The target was the Peptidase M15A C-terminal domain-containing protein from Pleurocapsales.

Target sequence: MKLPSGKSVNSSTPIYNNSAFTWGEATKNCTRKLENLIIDSKLILSAEQIESNIIKCAQQLDLYRAALGGRPIIVNSWYRPVAVNNSVGGAKWSQHLCGLAADIRSNYYHSHKIYQLLDLAHYGGLGRYFSFVHVDLGKNRRWIVS

Starting antibody Fv, with each chain numbered sequentially: VH: QVQLVQSGAEVKKPGESVKVSCKASGYTFTTYFIHWVRQAPGQGLEWMGWIFVSTGVTQYNEKFKGRVTITADKSTSTAYMELSSLRSEDTAVYYCARRKRFLKYWGQGTTVTVSS VL: DIQMTQSPSSLSASVGDRVTITCKASQNIFYRLAWYQQKPGKAPKLLISSDDELDSGVPSRFSGSGSGTDFTLTISSLQPEDFATYFCQQPNLLNPTFGQGTKVEIK

Here is the predicted structure of the unmutated complex.
């Protein structure tokens, strides 16, 4: 898959040097090309900005992975192009559209524990679900689904 | 109430090391990050690093990497910052601070003076 | 590293004045900014925790605004206890950074 920056990546390519997260995890095995975000016929973000956003999100997730003892973090969902976000019933202004949100889980910690730790540190959106945690780099906000 | 009480002022010579303590009370010590921030005389605030007490994971400002070590003793609820190979420009007030999304609770500060 | 640049570095104002302090980030930090107040010989005190949310006990004359790279702290009517140095901070755990400070002095 070719990134907006011109870099060629595959599902195992780290998002940045030494990241535990890959472009495959951000893009559903490179099936989701990074696209300009257009809402109501207006350019909201360029594909290049979304690439940069994914890198920033990965840096934050690597820090949280380390704070959770370095155990693997499983990405359920990350970047969603508009068509994908619509197909899953995502919000019109979802941070997943911007590459700034990830739904994460762990085989070592229940979502309650992940949320408890991240709530101590995270500036941005944080939502607890039964089996995963949503984390994003948007406005600071919290919710619990159960 | 939440308190962070730091060790007393120190006078050091260049090349020596200093270890500042930060004793926490009024909360569960292991569930928070402890940050270290310094302020040279008449200067701004400079982040040095943090520890997540539960796991012992640390992150350091690259400026100090190799010279700074941040540790915590869970049994005494005390965090430590050690700075080695001291220089005169390391003269500053050193603060510990507890983080919950932001640095709300600060220690009183520890003055470290490095002079020949 | 994300550099945080405050303007002005110092200012003189009278009680009752409206004071505006700006903070510019070298790259997009979205909404993730904190403001601190520091009086001489004291540790910093948190004022605003999420670009625009006042910490408990902070007077309503303090307000924050901005997003992306440009942020503003406003004191709507300066009081005698507000003469202090103000710092912005981007609080990213990877590499937290502070602005250089803005000293607010009595005119």
């Amino acid at each position: 898959m070719k990134l907006p920056s011109g870099k060629s990546v595959n599902s195992s390519t780290p998002i940045y040097n030494n990241s535990a997260f890959t472009w495959g995890e951000a893009t559903k095995n490179c099936t989701r090309k990074l696209e300009n975000l257009i809402i109501d016929s207006k350019l909201i973000l360029s594909a290049e900005q979304i690439e940069s956003n994914i890198i920033k999100c990965a840096q934050q997730l690597d820090l949280y992975r380390a704070a959770l003892g370095g155990r693997p973090i499983i990405v359920n969902s990350w970047y969603r192009p508009v068509a994908v976000n619509n197909s899953v019933g995502g919000a019109k202004w979802s941070q997943h559209l911007c590459g700034l949100a990830a739904d994460i889980r762990s085989n070592y910690y229940h979502s309650h524990k992940i949320y408890q730790l991240l709530d101590l540190a995270h500036y941005g959106g944080l939502g607890r679900y039964f089996s995963f945690v949503h984390v994003d780099l948007g406005k600071n906000r919290r919710w619990i689904v159960s | 109430q939440v308190q962070l009480v730091q060790s007393g002022a120190e006078v050091k010579k260049p090349g020596e090391s200093v270890k500042v303590s930060c004793k926490a009370s009024g909360y569960t010590f292991t569930t928070y990050f402890i940050h270290w921030v310094r302020q040279a005389p008449g200067q701004g605030l400079e982040w040095m690093g943090w520890i997540f007490v539960s796991t012992g994971v640390t992150q350091y400002n690259e400026k100090f990497k190799g010279r700074v070590t941040i540790t915590a003793d869970k049994s005494t609820s005390t965090a430590y910052m050690e700075l080695s190979s001291l220089r005169s420009e390391d003269t500053a007030v050193y603060y510990c601070a507890r983080r919950k999304r932001f640095l709300k609770y600060w220690g009183q500060g520890t003055t470290v003076t490095v002079s020949s | 590293d994300i550099q945080m640049t405050q303007s002005p570095s110092s200012l003189s104002a009278s009680v009752g004045d409206r004071v505006t302090i700006t903070c510019k980030a070298s790259q997009n930090i979205f909404y993730r900014l904190a403001w601190y107040q520091q009086k001489p010989g004291k540790a910093p005190k948190l004022l605003i925790s999420s670009d625009d949310e006042l910490d408990s006990g902070v007077p309503s004359r303090f307000s924050g605004s901005g997003s992306g790279t440009d942020f503003t702290l406003t004191i709507s009517s300066l009081q005698p206890e507000d003469f202090a140095t103000y710092f912005c901070q981007q609080p990213n755990l990877l590499n937290p950074t502070f602005g250089q400070g803005t000293k607010v002095e009595i005119k």

Nothing was measured in the laboratory: every structure and every effect described here was a computational prediction.

## Candidate 1: heavy S54F

Heavy S54F, in CDR-H2, was predicted to strengthen binding greatly. The starting antibody could not be placed reliably on the target, whereas the new phenyl ring settled against target Tyr109, Lys113 and Leu117. An aromatic ring, a lysine's aliphatic stem and a leucine offer nonpolar surface that serine is too small to cover, so Phe54 probably supplied an anchor. This candidate became the parent.

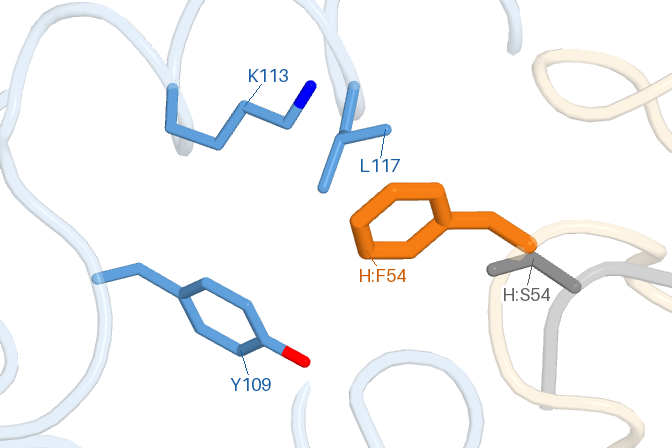
Heavy S54F, with the old side chain in gray, the new one in orange, and target Tyr109, Lys113 and Leu117 in blue. Only one of the repeated predictions is pictured each time, with dashes for its possible hydrogen bonds; only those that persist from model to model count as bonds in the text.

## Candidate 2: light L93I+L94V

With light L93I+L94V, in CDR-L3, the modelled interface deteriorated. Ile93 kept the contact with target Leu63 and added Tyr64, while Val94 met Leu63 more fully than its predecessor had. These gains did not explain the result, although two adjacent beta-branched residues may have constrained the loop. The parent was retained.

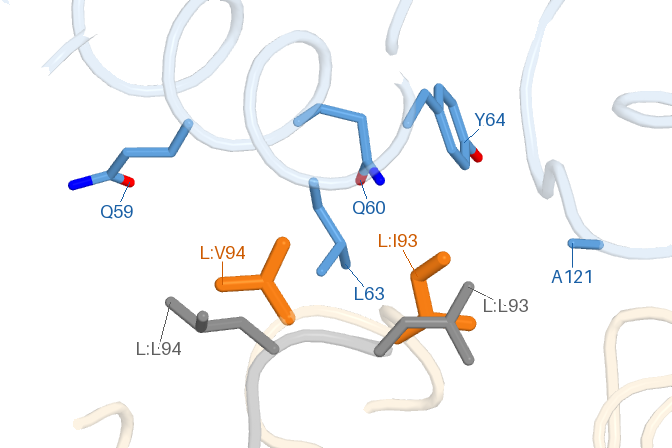
Light L93I+L94V near target Gln60, Leu63 and Tyr64.

## Candidate 3: heavy V57T + light F30M

Heavy V57T + light F30M was predicted to weaken binding, and was dropped. Heavy Thr57 preserved valine's contacts with target Ala66 and Ala67 and added a hydrogen bond to the Ala66 backbone. In CDR-L1, Phe30 had rested against target Lys56 and Leu100, but methionine only grazed Leu100 and Leu137. Losing the broad ring was a plausible cause, though neither substitution was tested alone.

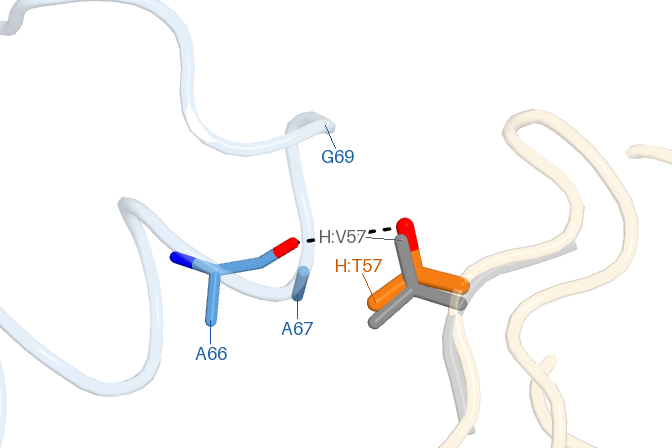
Heavy V57T beside target Ala66, Ala67 and Gly69.

## Candidate 4: light N92L

The modelled interface improved markedly with light N92L. Asparagine had brushed target Gln60 and Leu63, and leucine itself only skimmed Gln60. The gains lay elsewhere: heavy Trp50 met target Ala67, heavy Arg99 met Ala121, and light Leu93 met Gln60. Replacing the polar amide thus seemed to help both chains seat themselves. This candidate became the parent.

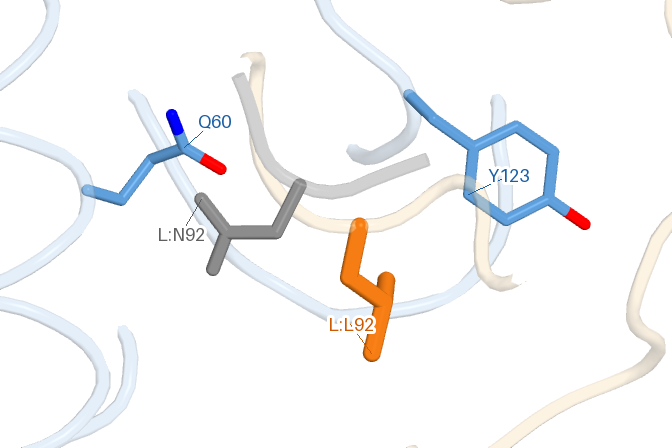
Light N92L near target Gln60 and Tyr123, with the old binder laid onto the new pose.

## Candidate 5: heavy V57L

Heavy V57L, in CDR-H2, was predicted to weaken binding sharply. Valine had touched target Ala67, and leucine reached Ala66 as well. However, heavy Phe33 and Trp50 both lost Ala67, with Trp50 moving to target Leu63, and heavy Thr55 lost target Leu68. The longer side chain apparently displaced its neighbours from the helix. Valine was kept.

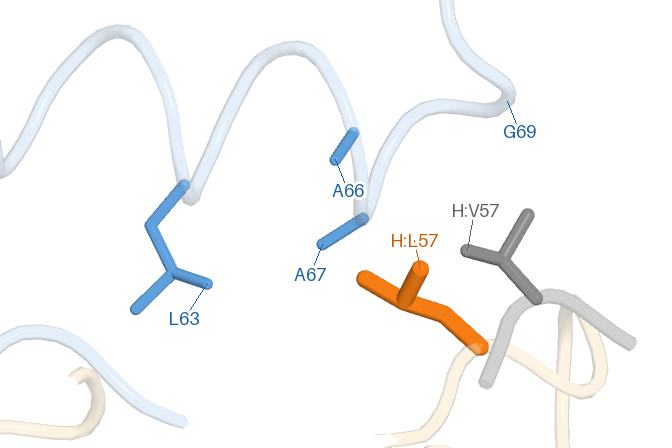
Heavy V57L with target Leu63, Ala66, Ala67 and Gly69.

## Candidate 6: heavy F102L + light Y31F

Heavy F102L + light Y31F improved the modelled interface. In CDR-H3, Leu102 lay against target Tyr123 as phenylalanine had, and neighbouring Arg101 gained a contact with target Arg142. Light Tyr31 had touched target Lys139, whereas Phe31 found no lasting partner. The smaller leucine may have let CDR-H3 settle better, but this pairing could not apportion credit. Both substitutions entered the parent.

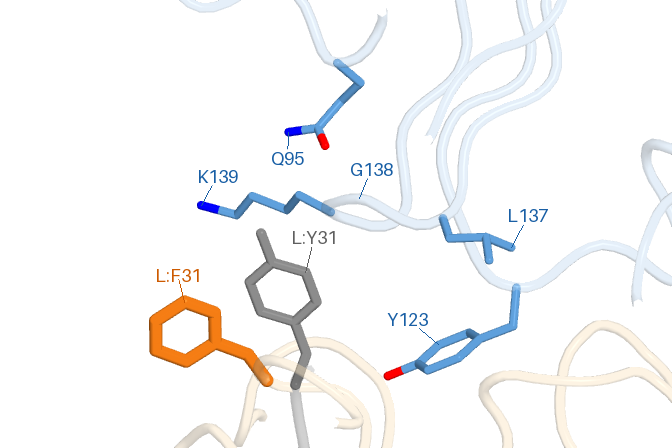
Light Y31F near target Tyr123, Gly138 and Lys139.

## Candidate 7: light F31Y+P91G

Predicted binding weakened with light F31Y+P91G. The restored tyrosine contacted target Gly138 and Lys139 and hydrogen-bonded to the Lys139 backbone. In CDR-L3, however, glycine retained only a trace of proline's contact with target Tyr123. Light Arg32 gained a hydrogen bond to the target Leu137 backbone, while light Phe30 lost target Asn53. Removing proline's surface and rigidity may have outweighed the new bonds. The parent stood.

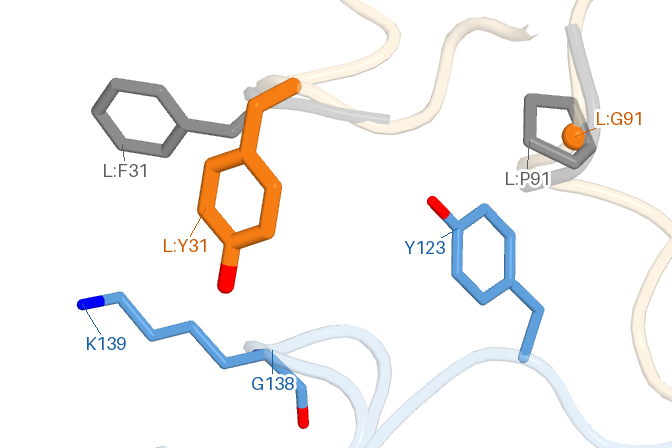
Light F31Y+P91G with target Tyr123, Gly138 and Lys139.

## Candidate 8: heavy V57L

When heavy V57L was made in the current parent, the modelled interface deteriorated. This time leucine gave up valine's contact with target Ala67 and lay against Gly69 instead. Its poorer showing in both backgrounds suggested that the site suited a compact side chain. Valine again stayed.

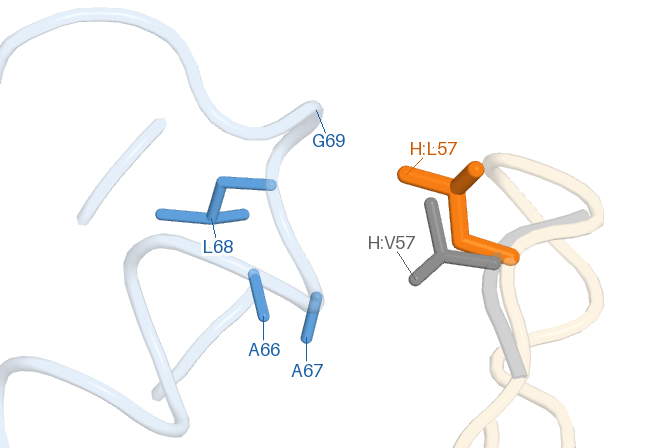
Heavy V57L beside target Ala66, Ala67, Leu68 and Gly69.

## Candidate 9: light L94G

Light L94G was predicted to weaken binding, and was discarded. Leucine had covered target Leu63 and Tyr64 while its backbone hydrogen-bonded to Gln60; glycine kept just a faint contact with Leu63. Light Leu93 picked up Tyr64, but light Leu92 lost both its backbone bond to Gln60 and its contact with target Leu137, and heavy Arg101 left target Tyr123. The Leu94 side chain probably helped hold the loop in register.

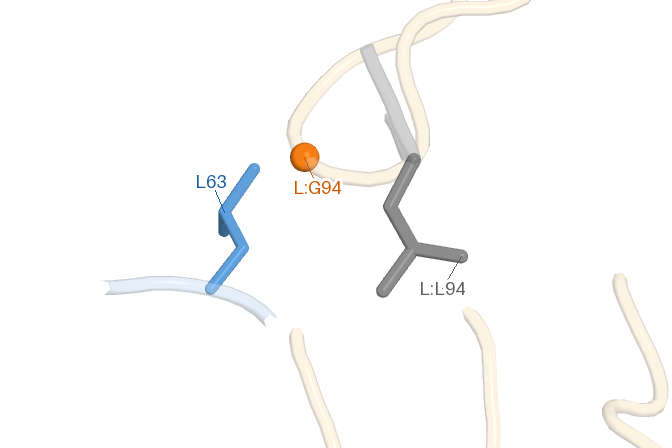
Light L94G near target Leu63, with the old binder laid onto the new pose.

## Candidate 10: heavy W50R

The modelled interface deteriorated severely with heavy W50R. Tryptophan in CDR-H2 had lain against target Ala67; with arginine, the antibody no longer had a dependable placement. A flexible, charged side chain was presumably a poor replacement for a flat ring on this nonpolar patch. Trp50 remained in the parent.

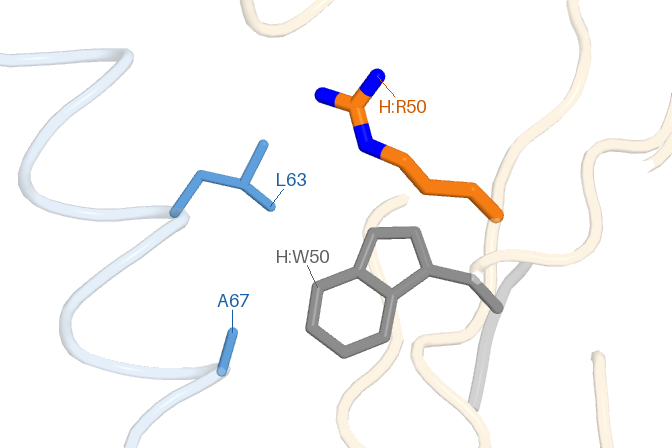
Heavy W50R with target Leu63 and Ala67.

## Candidate 11: heavy F33W + light L93H

Heavy F33W + light L93H weakened predicted binding. In CDR-H1, tryptophan kept phenylalanine's contacts with target Ala67 and Ala121. Light His93 kept those with target Gln59 and Gln60 and added a hydrogen bond to the Lys56 backbone. Although heavy Thr31 gained target Leu117, heavy Tyr32 lost Leu120 and light Leu92 lost its bond to Gln60. Either new ring could have disturbed its neighbours, and neither was carried forward.

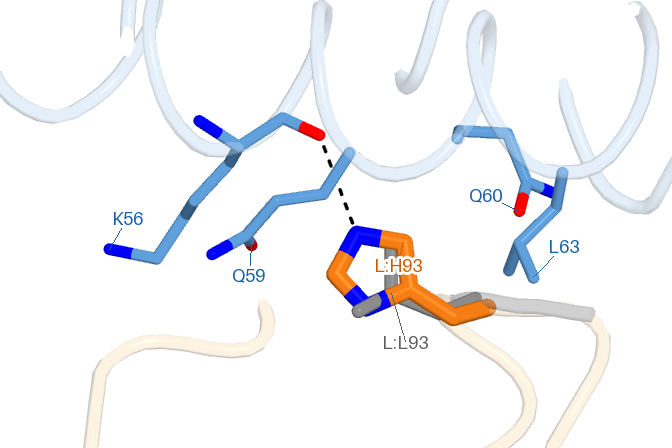
Light L93H among target Lys56, Gln59, Gln60 and Leu63.

## Candidate 12: heavy R99Q + light P91G

For heavy R99Q + light P91G, the prediction was weaker binding. In CDR-H3, glutamine reproduced arginine's contact and hydrogen bond with target Ala121. Light Gly91 again largely lost target Tyr123, and light Leu92 lost its bond to Gln60, although light Arg32 bonded to the target Leu137 backbone. Suspicion fell on the glycine, without clearing the glutamine. The parent was unchanged.

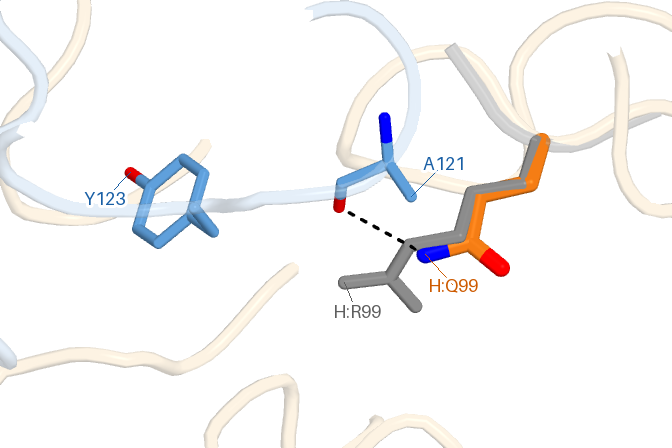
Heavy R99Q near target Ala121 and Tyr123.

## Candidate 13: heavy T31E

Heavy T31E left the modelled interface about as good as before. Threonine in CDR-H1 had grazed target Leu120, and glutamate grazed both Gln116 and Leu120, while light Pro91 lost its contact with target Tyr123. Position 31 seemed peripheral enough to tolerate a charge without profiting from it. Threonine was retained.

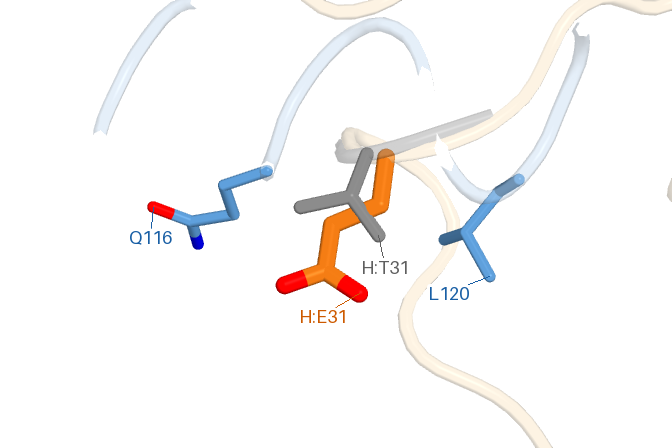
Heavy T31E beside target Gln116 and Leu120.

## Candidate 14: heavy R99E + light S50A

The modelled interface deteriorated with heavy R99E + light S50A. Glutamate still touched target Ala121 but lost the backbone hydrogen bond, consistent with a carboxylate's inability to donate one. In CDR-L2, Ala50 kept serine's contact with target Tyr123 and bonded to it through its own backbone. Heavy Arg101 lost Tyr123, and light Leu92 lost its bond to Gln60. The individual effects remained unresolved, and the pair was set aside.

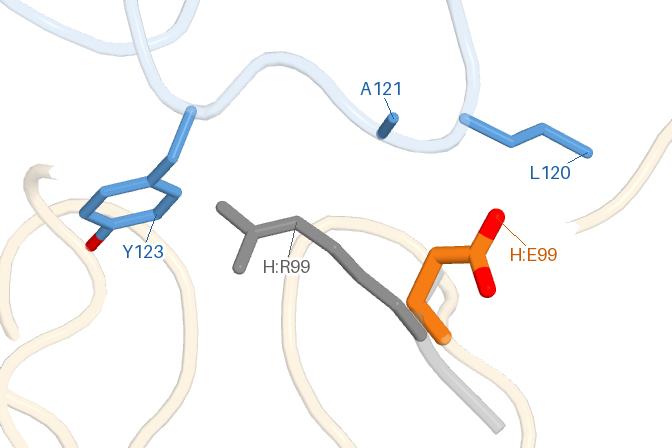
Heavy R99E with target Leu120, Ala121 and Tyr123.

## Candidate 15: heavy R99Q + light R32N

Heavy R99Q + light R32N was predicted to weaken binding. Glutamine again preserved the interactions with target Ala121. Light Arg32 had spanned target Tyr123 and Lys139 and hydrogen-bonded to the Gly138 backbone, whereas the shorter asparagine reached only Tyr123. New contacts from light Phe30 to target Leu137 and light Ser49 to Tyr123 did not compensate. Arginine's reach at light position 32 probably mattered, though it was not isolated. The parent kept both arginines.

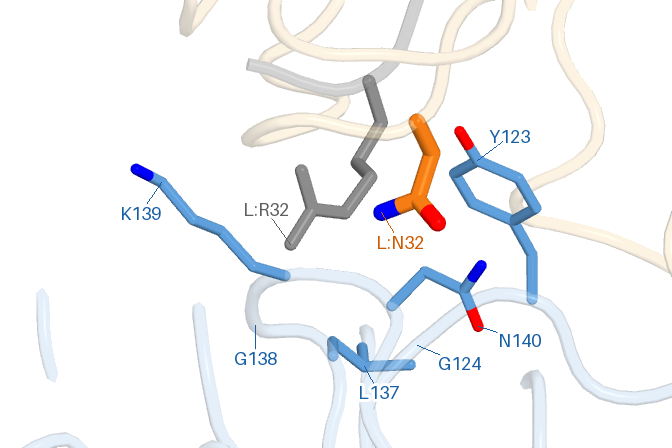
Light R32N near target Tyr123, Gly138 and Lys139.

## Candidate 16: light F31Y

Light F31Y alone made no appreciable difference to predicted binding, so the parent stayed. Tyrosine contacted target Lys139 and hydrogen-bonded to its backbone, where phenylalanine had been unengaged. This neutral result pointed to heavy F102L as the likely source of the gain in candidate 6, and to light P91G as the liability in candidate 7.

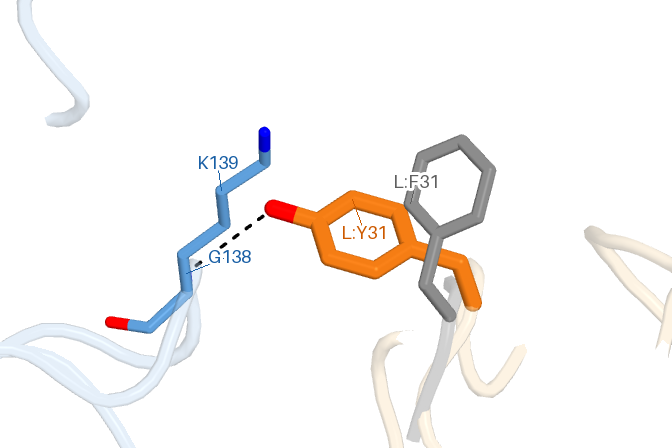
Light F31Y beside target Gly138 and Lys139.

## The resulting design

Candidate 6 was the best overall, carrying heavy S54F+F102L and light Y31F+N92L. Its interface was modelled with confidence and was far better than that of the start.

Final sequence: VH: QVQLVQSGAEVKKPGESVKVSCKASGYTFTTYFIHWVRQAPGQGLEWMGWIFVFTGVTQYNEKFKGRVTITADKSTSTAYMELSSLRSEDTAVYYCARRKRLLKYWGQGTTVTVSS VL: DIQMTQSPSSLSASVGDRVTITCKASQNIFFRLAWYQQKPGKAPKLLISSDDELDSGVPSRFSGSGSGTDFTLTISSLQPEDFATYFCQQPLLLNPTFGQGTKVEIK

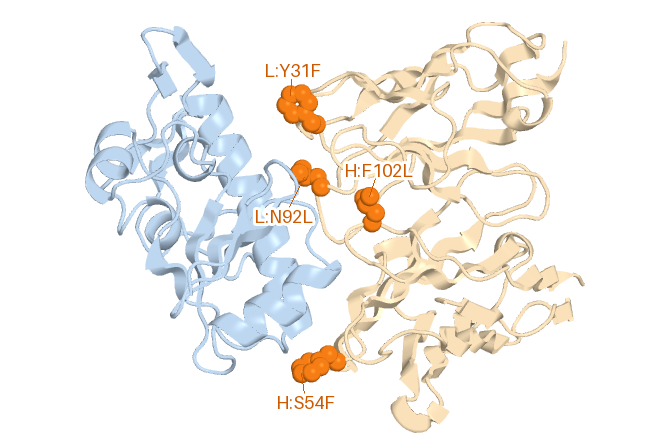
The final complex, with the target in pale blue, the binder in pale orange, and side chains differing from the start as orange spheres.

## What the predictions favored

The predictions favored closely fitted nonpolar side chains on the target's helices. Heavy Phe54 covered target Tyr109, Lys113 and Leu117, while heavy Phe33, Trp50, Phe52 and compact Val57 surrounded target Ala67. Leucine was preferred to asparagine at light position 92, and light Leu92, Leu93 and Leu94 lined the target stretch from Gln59 to Tyr64, with backbone hydrogen bonds to Gln60. Light Phe30 covered target Asn53, Lys56 and Leu100.

Around target Tyr123, the favored arrangement combined heavy Leu102 and light Pro91 with long hydrogen-bond donors. Heavy Arg99 reached the target Ala121 backbone, light Arg32 reached that of Gly138, and heavy Arg101, never varied, formed a salt bridge with target Asp119.

The clearest things to avoid were arginine at heavy 50, leucine at heavy 57 and glycine at light 94 or, by inference, light 91. Position 31 in either chain tolerated the changes tried. An added hydrogen bond was no assurance of stronger predicted binding, especially when neighbouring residues lost their contacts.